A binder at this site has to cover exposed leucines, a valine and alanines on a largely helical surface, while accommodating the glutamates, arginines and glutamines among them. The target is a helix-turn-helix domain-containing protein from Cupriavidus sp. amp6, and the binder is an antibody Fv.

Target: MKCTIELNDVEKRTLQELALGHPYEDFRARGQGMVLLDAGQRVHEIATQLDVSKKTVYNWMNAWREKGLCGLLNGHKGGRPRSLSEDM

Starting design: VH: EVQLVESGGGLVKPGGSLRLSCAASGFTVSDNLMNWVRQAPGKGLEWVGRIVAKSLGGPTDYAAPVKGRFTISRDDSKNTLYLQMNSLKSEDTAVYYCTTPPNPEYPFGVLAYWGQGTLVTVSS VL: QSVLTQPPSVSGAPGQRVTISCTGSSSNVGAGEFLYWYQQLPGTAPKLIIYGKNNRPSGVPDRFSASKSGPSASLAITGLQAEDEADYYCQSIRFGRRPIPVFGTGTKVTVL

Predicted complex (target, then binder):
């Protein structure tokens, strides 16, 4: 049985907004990754679509499982935010 | 009841400009992602661009054929979306629709509400 | 330019089943949650009829359904009726730096 991510309606809206609108490319990618995981797409396919490593996708999954949105938005994992408005 | 009403279409010569309006009711334009989609006569649907909600800074994105010529904006006091079209070409001839995704019931990127459209004709 | 290919037309007699294919890269079509279908009656704006894998907005009859197989998705209309004569478009999302909607080329359904 595959490990999956299931989002409630509030989480879906938040992550969809992150995927479209966040000023930082890294946070948009994380939002897209979570939306695709909730849709049941495989990690390999997500990595190809977003041009990231499979490890990066697994890191997003683990951060979400550990701390939810706060885990995804803590800026110390794998990427460097470049804007003062990261907490938008 | 959600309603979207486009206006401002008409006949214009190549190189000219038009500004389209999309008056919205039943929801707040600035709280939502808003899209423009066009359809040339007898042809298919083509995404033109979008403006993201104000809470996310309101960035805009455009399709390659219109980038640099078209500008999407909104006026929050009038609950109205705009499409400024400059340097118009014959291939811009189309019915222009504004659309918005519904709130969270629908998945990412759905275009659930559409206006009736406004025709733009670019011809000599 | 669309990256999703549909047949230009399909036809059927009343009561028959017709299908409309939508073919693109497996990444666009393989995410069935993000493949949507629109009906456009002559002279009107498009209307959403299928979202997600096979969900219908309220008011859309259950004779409309969707499925996918690899890089190809299909809309099926069973019990074809005269009112189904319209143009049909699939839509997906091109994921990447900024995700954008992408439409299929469109299919005219004719009821014989």
């Amino acid at each position: 049985m595959k490990c999956t991510i299931e989002l409630n309606d509030v989480e879906k809206r938040t992550l969809q907004e992150l995927a479209l609108g966040h000023p930082y490319e890294d946070f948009r990618a994380r939002g897209q990754g979570m939306v695709l995981l909730d849709a049941g797409q495989r990690v390999h396919e997500i990595a190809t679509q977003l041009d990231v490593s499979k490890k990066t996708v697994y890191n997003w999954m683990n951060a979400w499982r550990e701390k939810g949105l706060c885990g995804l938005l803590n800026g110390h994992k794998g990427g460097r935010p470049r804007s003062l408005s990261e907490d938008m | 009841e959600v309603q979207l009403v486009e206006s401002g279409g008409g006949l214009v010569k190549p190189g000219g400009s038009l500004r389209l309006s999309c008056a919205a009711s039943g929801f707040t334009v600035s709280d939502n992602l808003m899209n423009w989609v066009r359809q040339a006569p007898g042809k298919g649907l083509e995404w033109v661009g979008r403006i993201v909600a104000k809470s996310l800074g309101g960035p805009t994105d455009y399709a390659a054929p219109v980038k640099g010529r078209f500008t999407i904006s909104r006026d929050d006091s009038k609950n109205t979306l705009y499409l400024q079209m400059n340097s118009l070409k014959s291939e811009d001839t189309a019915v222009y629709y504004c659309t918005t995704p519904p709130n969270p019931e629908y998945p990412f990127g759905v275009l659930a509400y559409w206006g009736q459209g406004t025709l733009v004709t670019v011809s000599s | 330019q669309s990256v999703l290919t549909q047949p230009p037309s399909v036809s059927g007699a009343p009561g028959q089943r017709v299908t409309i294919s939508c073919t693109g890269s497996s990444s666009n079509v393989g995410a069935g949650e993000f493949l949507y279908w629109y009906q456009q009656l002559p002279g009107t704006a498009p209307k959403l009829i299928i979202y997600g894998k096979n969900n219908r907005p309220s008011g859309v009859p259950d004779r409309f359904s969707a499925s996918k197989s690899g890089p190809s998705a299909s809309l099926a209309i069973t019990g074809l009726q005269a009112e189904d004569e319209a143009d049909y478009y699939c839509q997906s999302i091109r994921f990447g730096r900024r995700p954008i909607p992408v439409f299929g080329t469109g299919t005219k359904v004719t009821v014989l």

Nothing is measured in a lab here: every structure and outcome is computed. Numbering runs sequentially along each chain, rather than by an antibody convention. Each variant is built on, and compared with, the best design so far.

Q: Heavy-chain P104, in CDR-H3, rests against target R13. Does P104Y make a stronger binder, a weaker one, or no change?

A: No change is predicted. Tyrosine keeps target R13 and reaches D9, but the extra contact brings no evident gain. The starting design stays.

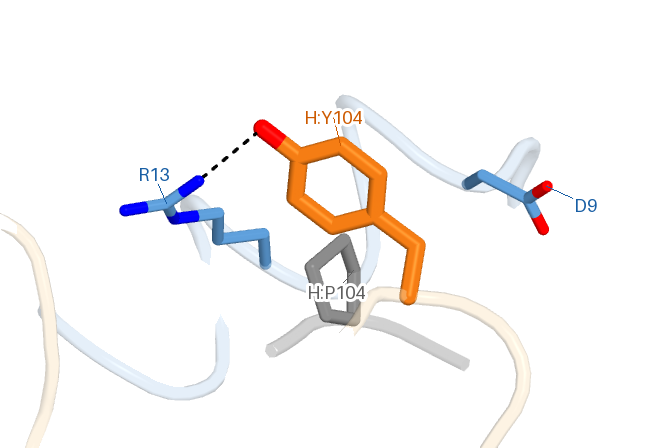
Heavy-chain P104Y with target D9 and R13; in close-ups, the old side chain is gray, the new one orange and target residues blue. Here and below, any dashes link polar atoms that lie close in one sampled model; the text follows the consensus of the predictions, so the two can differ.

Q: Heavy-chain L56, in CDR-H2, lies against target E17 and G21. Would L56N be an affinity-maturing change?

A: No, predicted affinity stays flat. Asparagine makes no lasting contact, and the binder shifts: heavy-chain F108 leaves target Q16 while light-chain I93 meets target L20. Gains may offset losses, and the mutation is dropped.

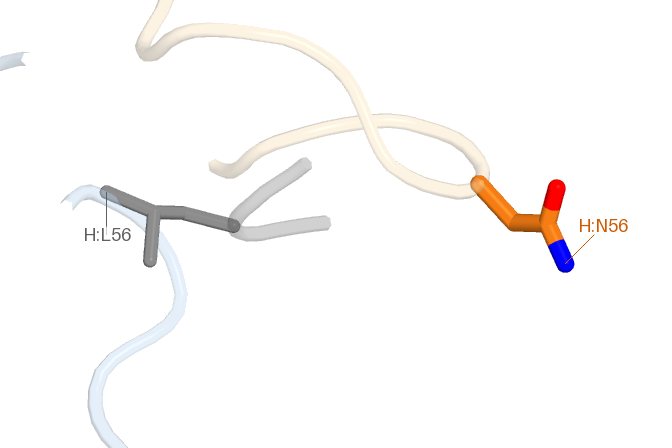
Heavy-chain L56N, with the old binder laid onto the new pose and no target residue close enough to draw.

Q: Heavy-chain L56D+Y106W replaces that same leucine and a CDR-H3 tyrosine with no stable target contact. Is it likely to hurt the interaction?

A: No, the modelled interaction stays about the same. Aspartate grazes target P23 and tryptophan finds no partner. The binder shifts again, with heavy-chain F108 trading target Q16 and L20 for R28. Neither mutation is kept.

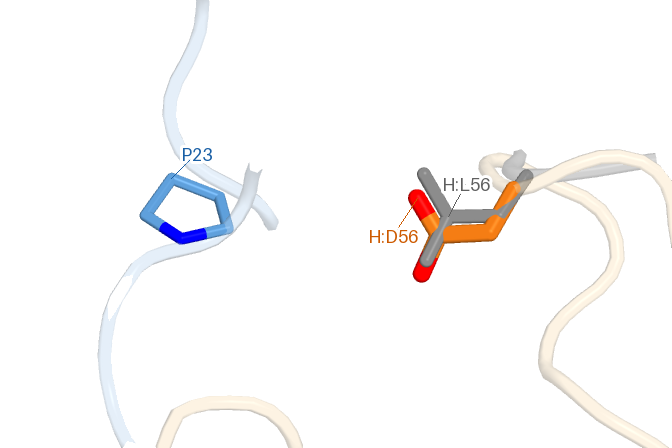
Heavy-chain L56D near target P23, with the old binder laid onto the new pose.

Q: With heavy-chain Y106D, at that same non-contacting tyrosine, is binding tightened or loosened?

A: Seemingly neither, in the prediction. Aspartate makes no firm contact either, though the pose moves and light-chain F34 swaps target V35 for L20. The starting design remains the best so far.

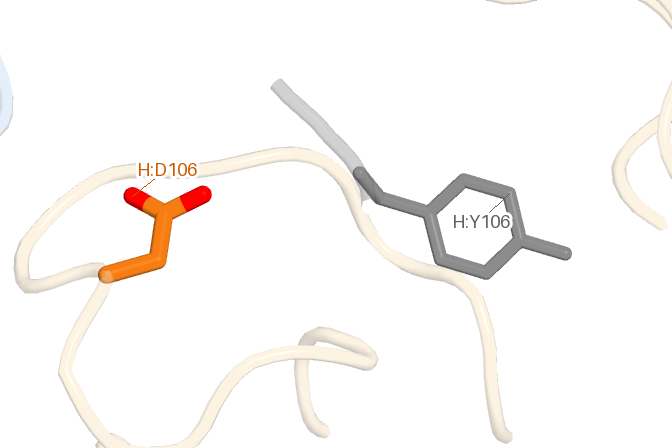
Heavy-chain Y106D, with the old binder laid onto the new pose and no target residue within drawing range.

Q: Heavy-chain L33, in CDR-H1, touches target L20, and light-chain F95, in CDR-L3, covers target Q32 and L36. Is heavy-chain L33E + light-chain F95E a stronger binder, a weaker one, or unchanged?

A: A much weaker binder is predicted, with no reliable placement on the target. Pressing carboxylates against leucines probably costs hydration without repaying it, but the two effects cannot be separated.

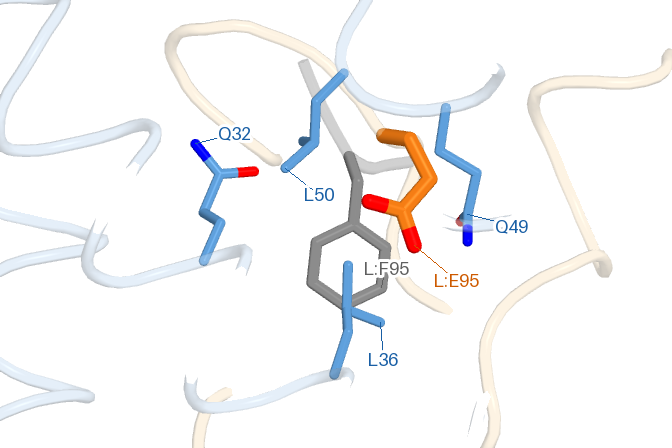
Light-chain F95E laid onto the earlier design's pose, with target Q32, L36, Q49 and L50.

Q: Heavy-chain V52, in CDR-H2, brushes target L20 and G21. Would V52S mature affinity?

A: No, computed affinity holds level. Serine hydrogen-bonds to the backbone of target G21, and light-chain E33 gains a salt bridge to target K12. Such bonds may only replace those made with water. The valine stays.

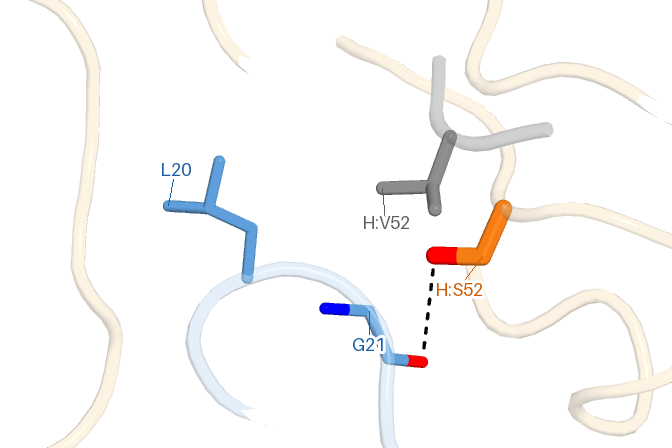
Heavy-chain V52S beside target L20 and G21.

Q: Heavy-chain N103, in CDR-H3, only skims target R13. Is N103R likely to harm the interaction?

A: No, it is predicted to help. Arginine has no consistent target partner, so the contacts do not explain the gain. N103R is carried forward.

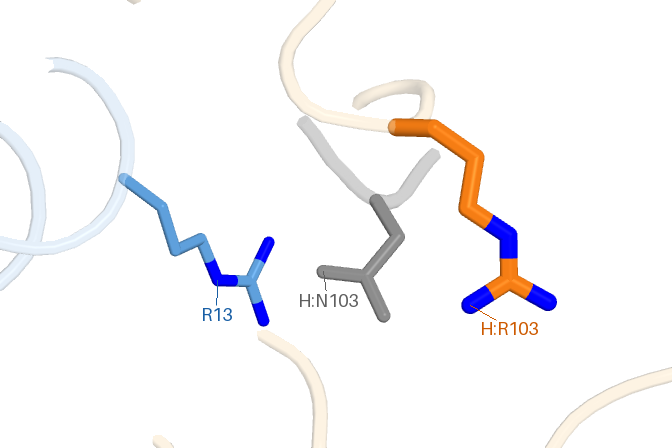
Heavy-chain N103R with target R13.

Q: Heavy-chain F108, in CDR-H3, sits on target Q16, A19 and L20. Does F108G tighten or loosen binding?

A: It loosens predicted binding greatly, and the pose becomes uncertain. Removing the ring presumably leaves this mostly apolar patch uncovered and makes the loop more flexible.

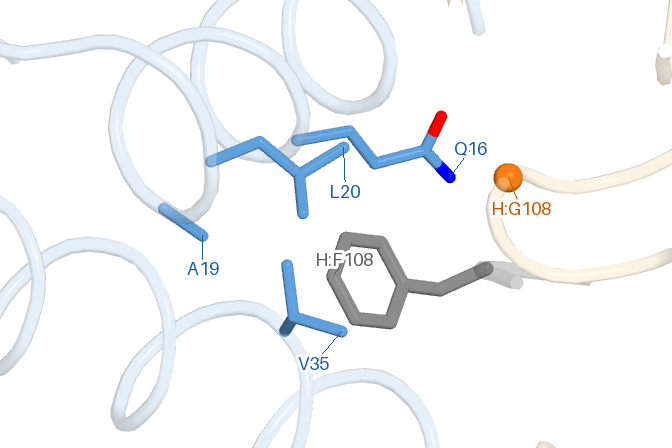
Heavy-chain F108G laid onto the earlier design's pose, with target Q16, A19, L20 and V35.

Q: Heavy-chain F108Y adds a hydroxyl to that ring over target Q16, A19 and L20. Stronger binder, weaker binder, or no change?

A: Far weaker, as modelled, again without a dependable pose. Being aromatic is apparently not enough; the hydroxyl may land where it has no room or no hydrogen-bond partner.

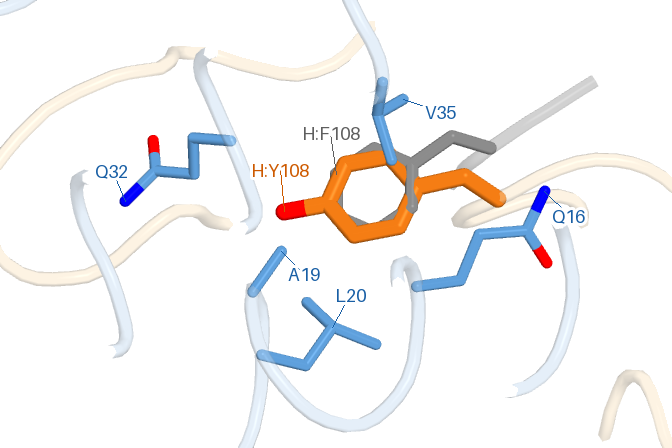
Heavy-chain F108Y with target Q16, A19, L20, Q32 and V35.

Q: Light-chain F95 now contacts target Q32, L36 and Q49. Would F95Y count as affinity maturation?

A: No, it sharply erodes predicted affinity, and no convincing complex emerges. This ring, too, may sit where a polar tip cannot be accommodated.

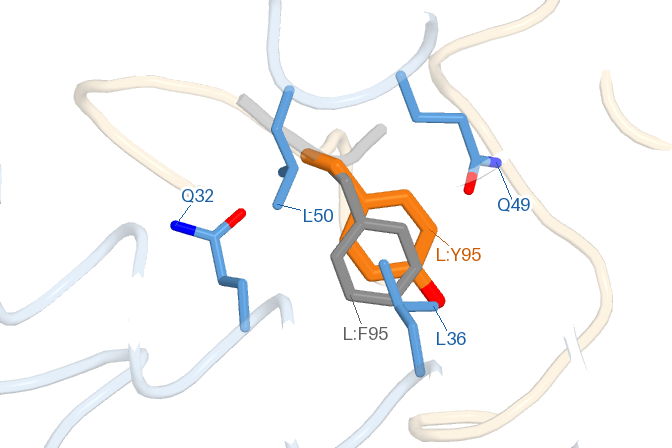
Light-chain F95Y with target Q32, L36, Q49 and L50.

Q: Heavy-chain P104 now only grazes target R13, while light-chain F95 lies on target Q32, L36 and Q49. Is heavy-chain P104Y + light-chain F95Q likely to hurt?

A: Yes, the predicted damage is large, and the binder's position is unresolved. P104Y was neutral in the starting design, so suspicion falls on F95Q, though this pair does not isolate it.

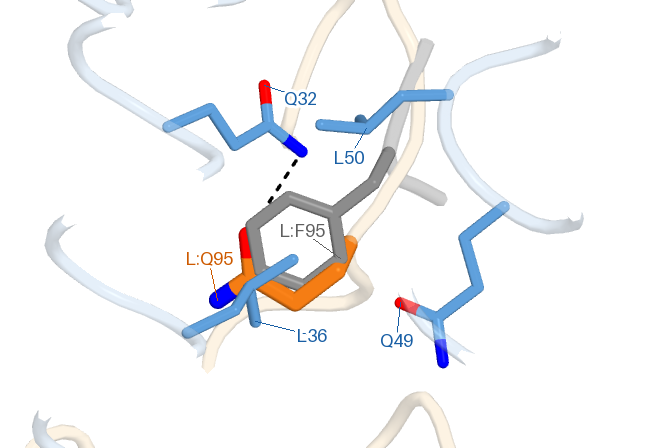
Light-chain F95Q with target Q32, L36, Q49 and L50.

Q: Heavy-chain P59, in CDR-H2, rests on target G21. With P59T, is binding tightened or loosened?

A: Loosened, by the look of the prediction. Threonine scarcely reaches target G21. Proline's rigid ring may fit better against a residue with no side chain, or steady the loop. The best design so far still has only N103R.

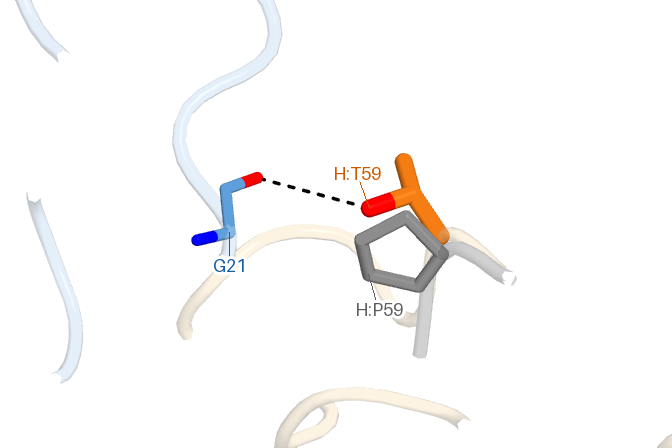
Heavy-chain P59T beside target G21.

Q: Heavy-chain F108W enlarges the ring that covers target Q16, A19 and L20. Is the result stronger, weaker, or unchanged?

A: A stronger binder is predicted. Tryptophan contacts target Q16 and L20 and extends to V35, while heavy-chain L33 loses target L20. The patch seems to reward a broad, mostly apolar face, which glycine lacks and tyrosine interrupts with its hydroxyl. F108W is kept.

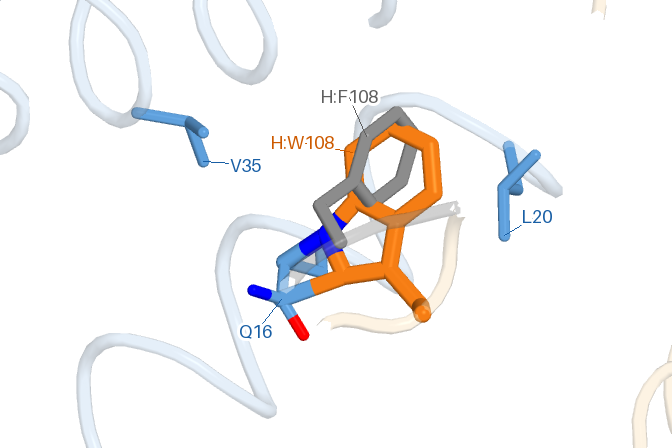
Heavy-chain F108W with target Q16, L20 and V35, the old binder laid onto the new pose.

Q: Heavy-chain P101, in CDR-H3, has no persistent target contact. Would P101S mature affinity?

A: No, expected affinity is flat. Serine also stays clear of the target, and although heavy-chain L33 regains target L20, the mutation is not retained.

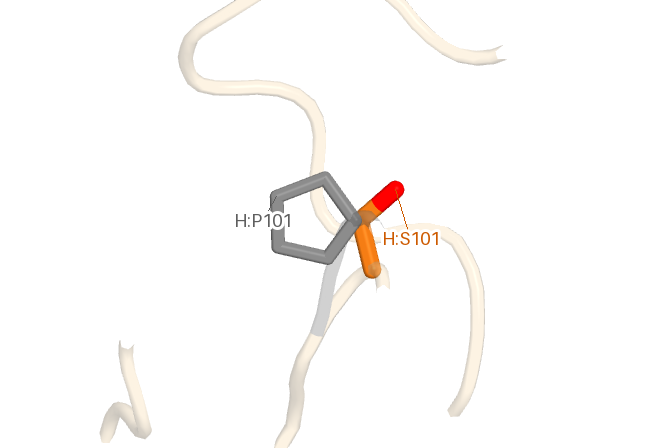
Heavy-chain P101S, with no target residue near enough to draw.

Q: Heavy-chain S55, in CDR-H2, lightly touches target M88. Is S55H likely to hurt the interaction?

A: No, it should help, according to the prediction. Histidine just reaches target E17. Its ring can donate a hydrogen bond to a carboxylate, but so faint a contact makes that explanation tentative. S55H joins N103R and F108W.

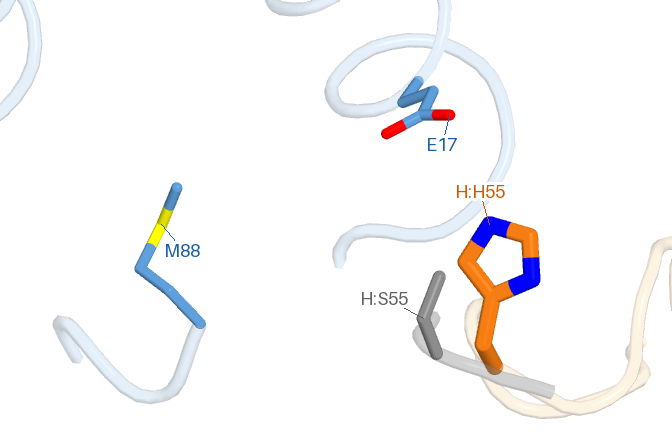
Heavy-chain S55H with target E17 and M88.

Q: Heavy-chain L33 now has no lasting contact, and light-chain G96, in CDR-L3, makes a backbone hydrogen bond to target Q32. Does heavy-chain L33V + light-chain G96Y tighten or loosen binding?

A: Modelled binding loosens. Valine brushes target L20, and tyrosine keeps the bond and meets target L50. Light-chain R97 gains a backbone bond to target Q32 but stops packing against target E25. Replacing glycine may strain the loop, though either mutation could be responsible. Both are dropped.

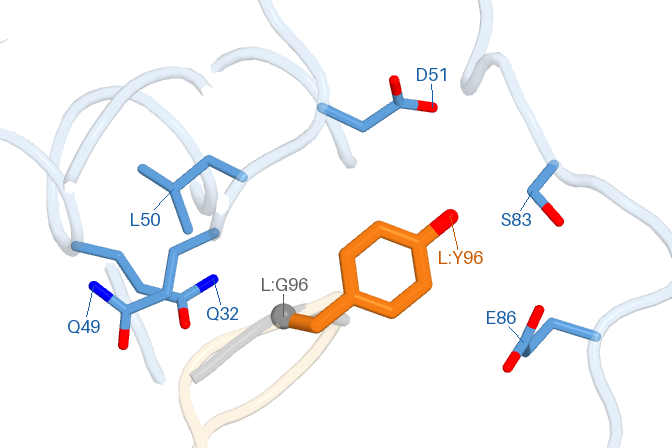
Light-chain G96Y with nearby target residues, including Q32, Q49, L50 and D51.

Q: Heavy-chain G109, in CDR-H3, makes no regular contact. Light-chain R97, in CDR-L3, forms a salt bridge with target E25 and a backbone hydrogen bond with target R28, whose positive charge lies close to its own. Is heavy-chain G109L + light-chain R97S stronger, weaker, or unchanged?

A: Stronger, in the prediction. Leucine settles against target L20. Serine gives up the salt bridge but keeps the backbone bond and adds another hydrogen bond to target R28. Added apolar burial, reduced repulsion or both could account for the gain. The pair is carried forward.

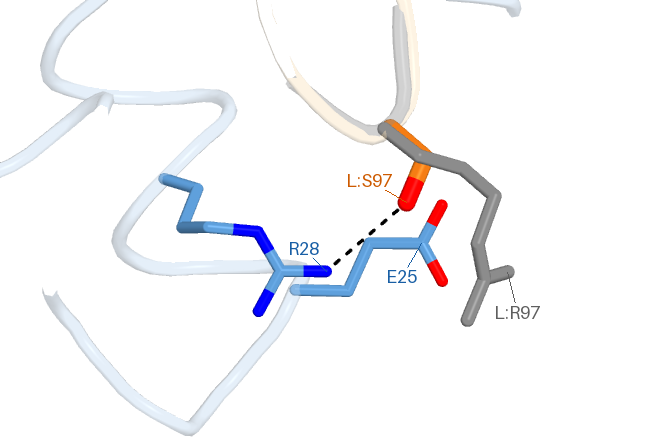
Light-chain R97S with target E25 and R28.

Q: Light-chain F95 still covers target Q32, L36 and Q49. Would F95Q on its own mature affinity?

A: No, predicted affinity falls steeply, and no trustworthy pose remains. This mutation alone is enough to do the damage, probably because a flexible amide cannot replace an apolar ring against target L36.

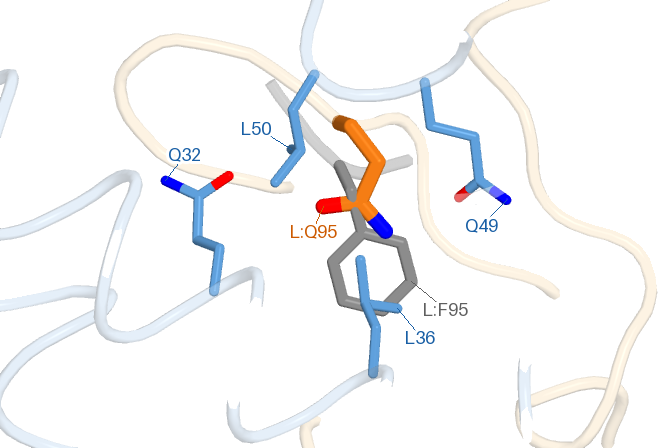
Light-chain F95Q among target Q32, L36, Q49 and L50.

The best design overall carries heavy-chain S55H+N103R+F108W+G109L and light-chain R97S. It is predicted to bind far better than the start, with a confidently modelled interface.

Final design: VH: EVQLVESGGGLVKPGGSLRLSCAASGFTVSDNLMNWVRQAPGKGLEWVGRIVAKHLGGPTDYAAPVKGRFTISRDDSKNTLYLQMNSLKSEDTAVYYCTTPPRPEYPWLVLAYWGQGTLVTVSS VL: QSVLTQPPSVSGAPGQRVTISCTGSSSNVGAGEFLYWYQQLPGTAPKLIIYGKNNRPSGVPDRFSASKSGPSASLAITGLQAEDEADYYCQSIRFGSRPIPVFGTGTKVTVL

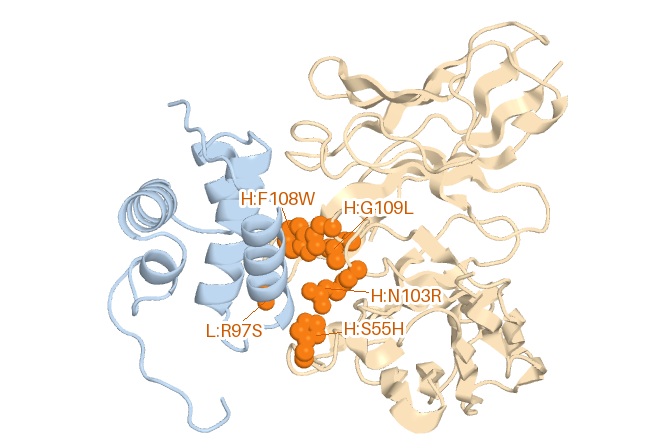
The final complex, with the target pale blue, the binder pale orange and the side chains that differ from the start as orange spheres.

The predictions favor two aromatic anchors. Heavy-chain 108 does best as tryptophan, spanning target Q16, A19, L20 and V35. Light-chain 95 does best as phenylalanine, on target Q32, L36 and Q49. In the final model, heavy-chain L109 and light-chain P99 add apolar cover on target L20, and light-chain F34 lies over target V35, L36 and A39.

Around this core, the favored design uses hydrogen bonds: heavy-chain H55 to target E17, light-chain G96 to target Q32, light-chain S97 to target R28, and light-chain R98 to the backbone of target L20. Proline is preferred to threonine at heavy-chain 59, and arginine at heavy-chain 103 helps for reasons the contacts leave open.

The predictions argue against tyrosine at either anchor, against stripping the ring from heavy-chain 108, and against a polar replacement for light-chain F95. The changes tried at heavy-chain 52, 56, 101, 104 and 106 offer no predicted gain, even when they add contacts.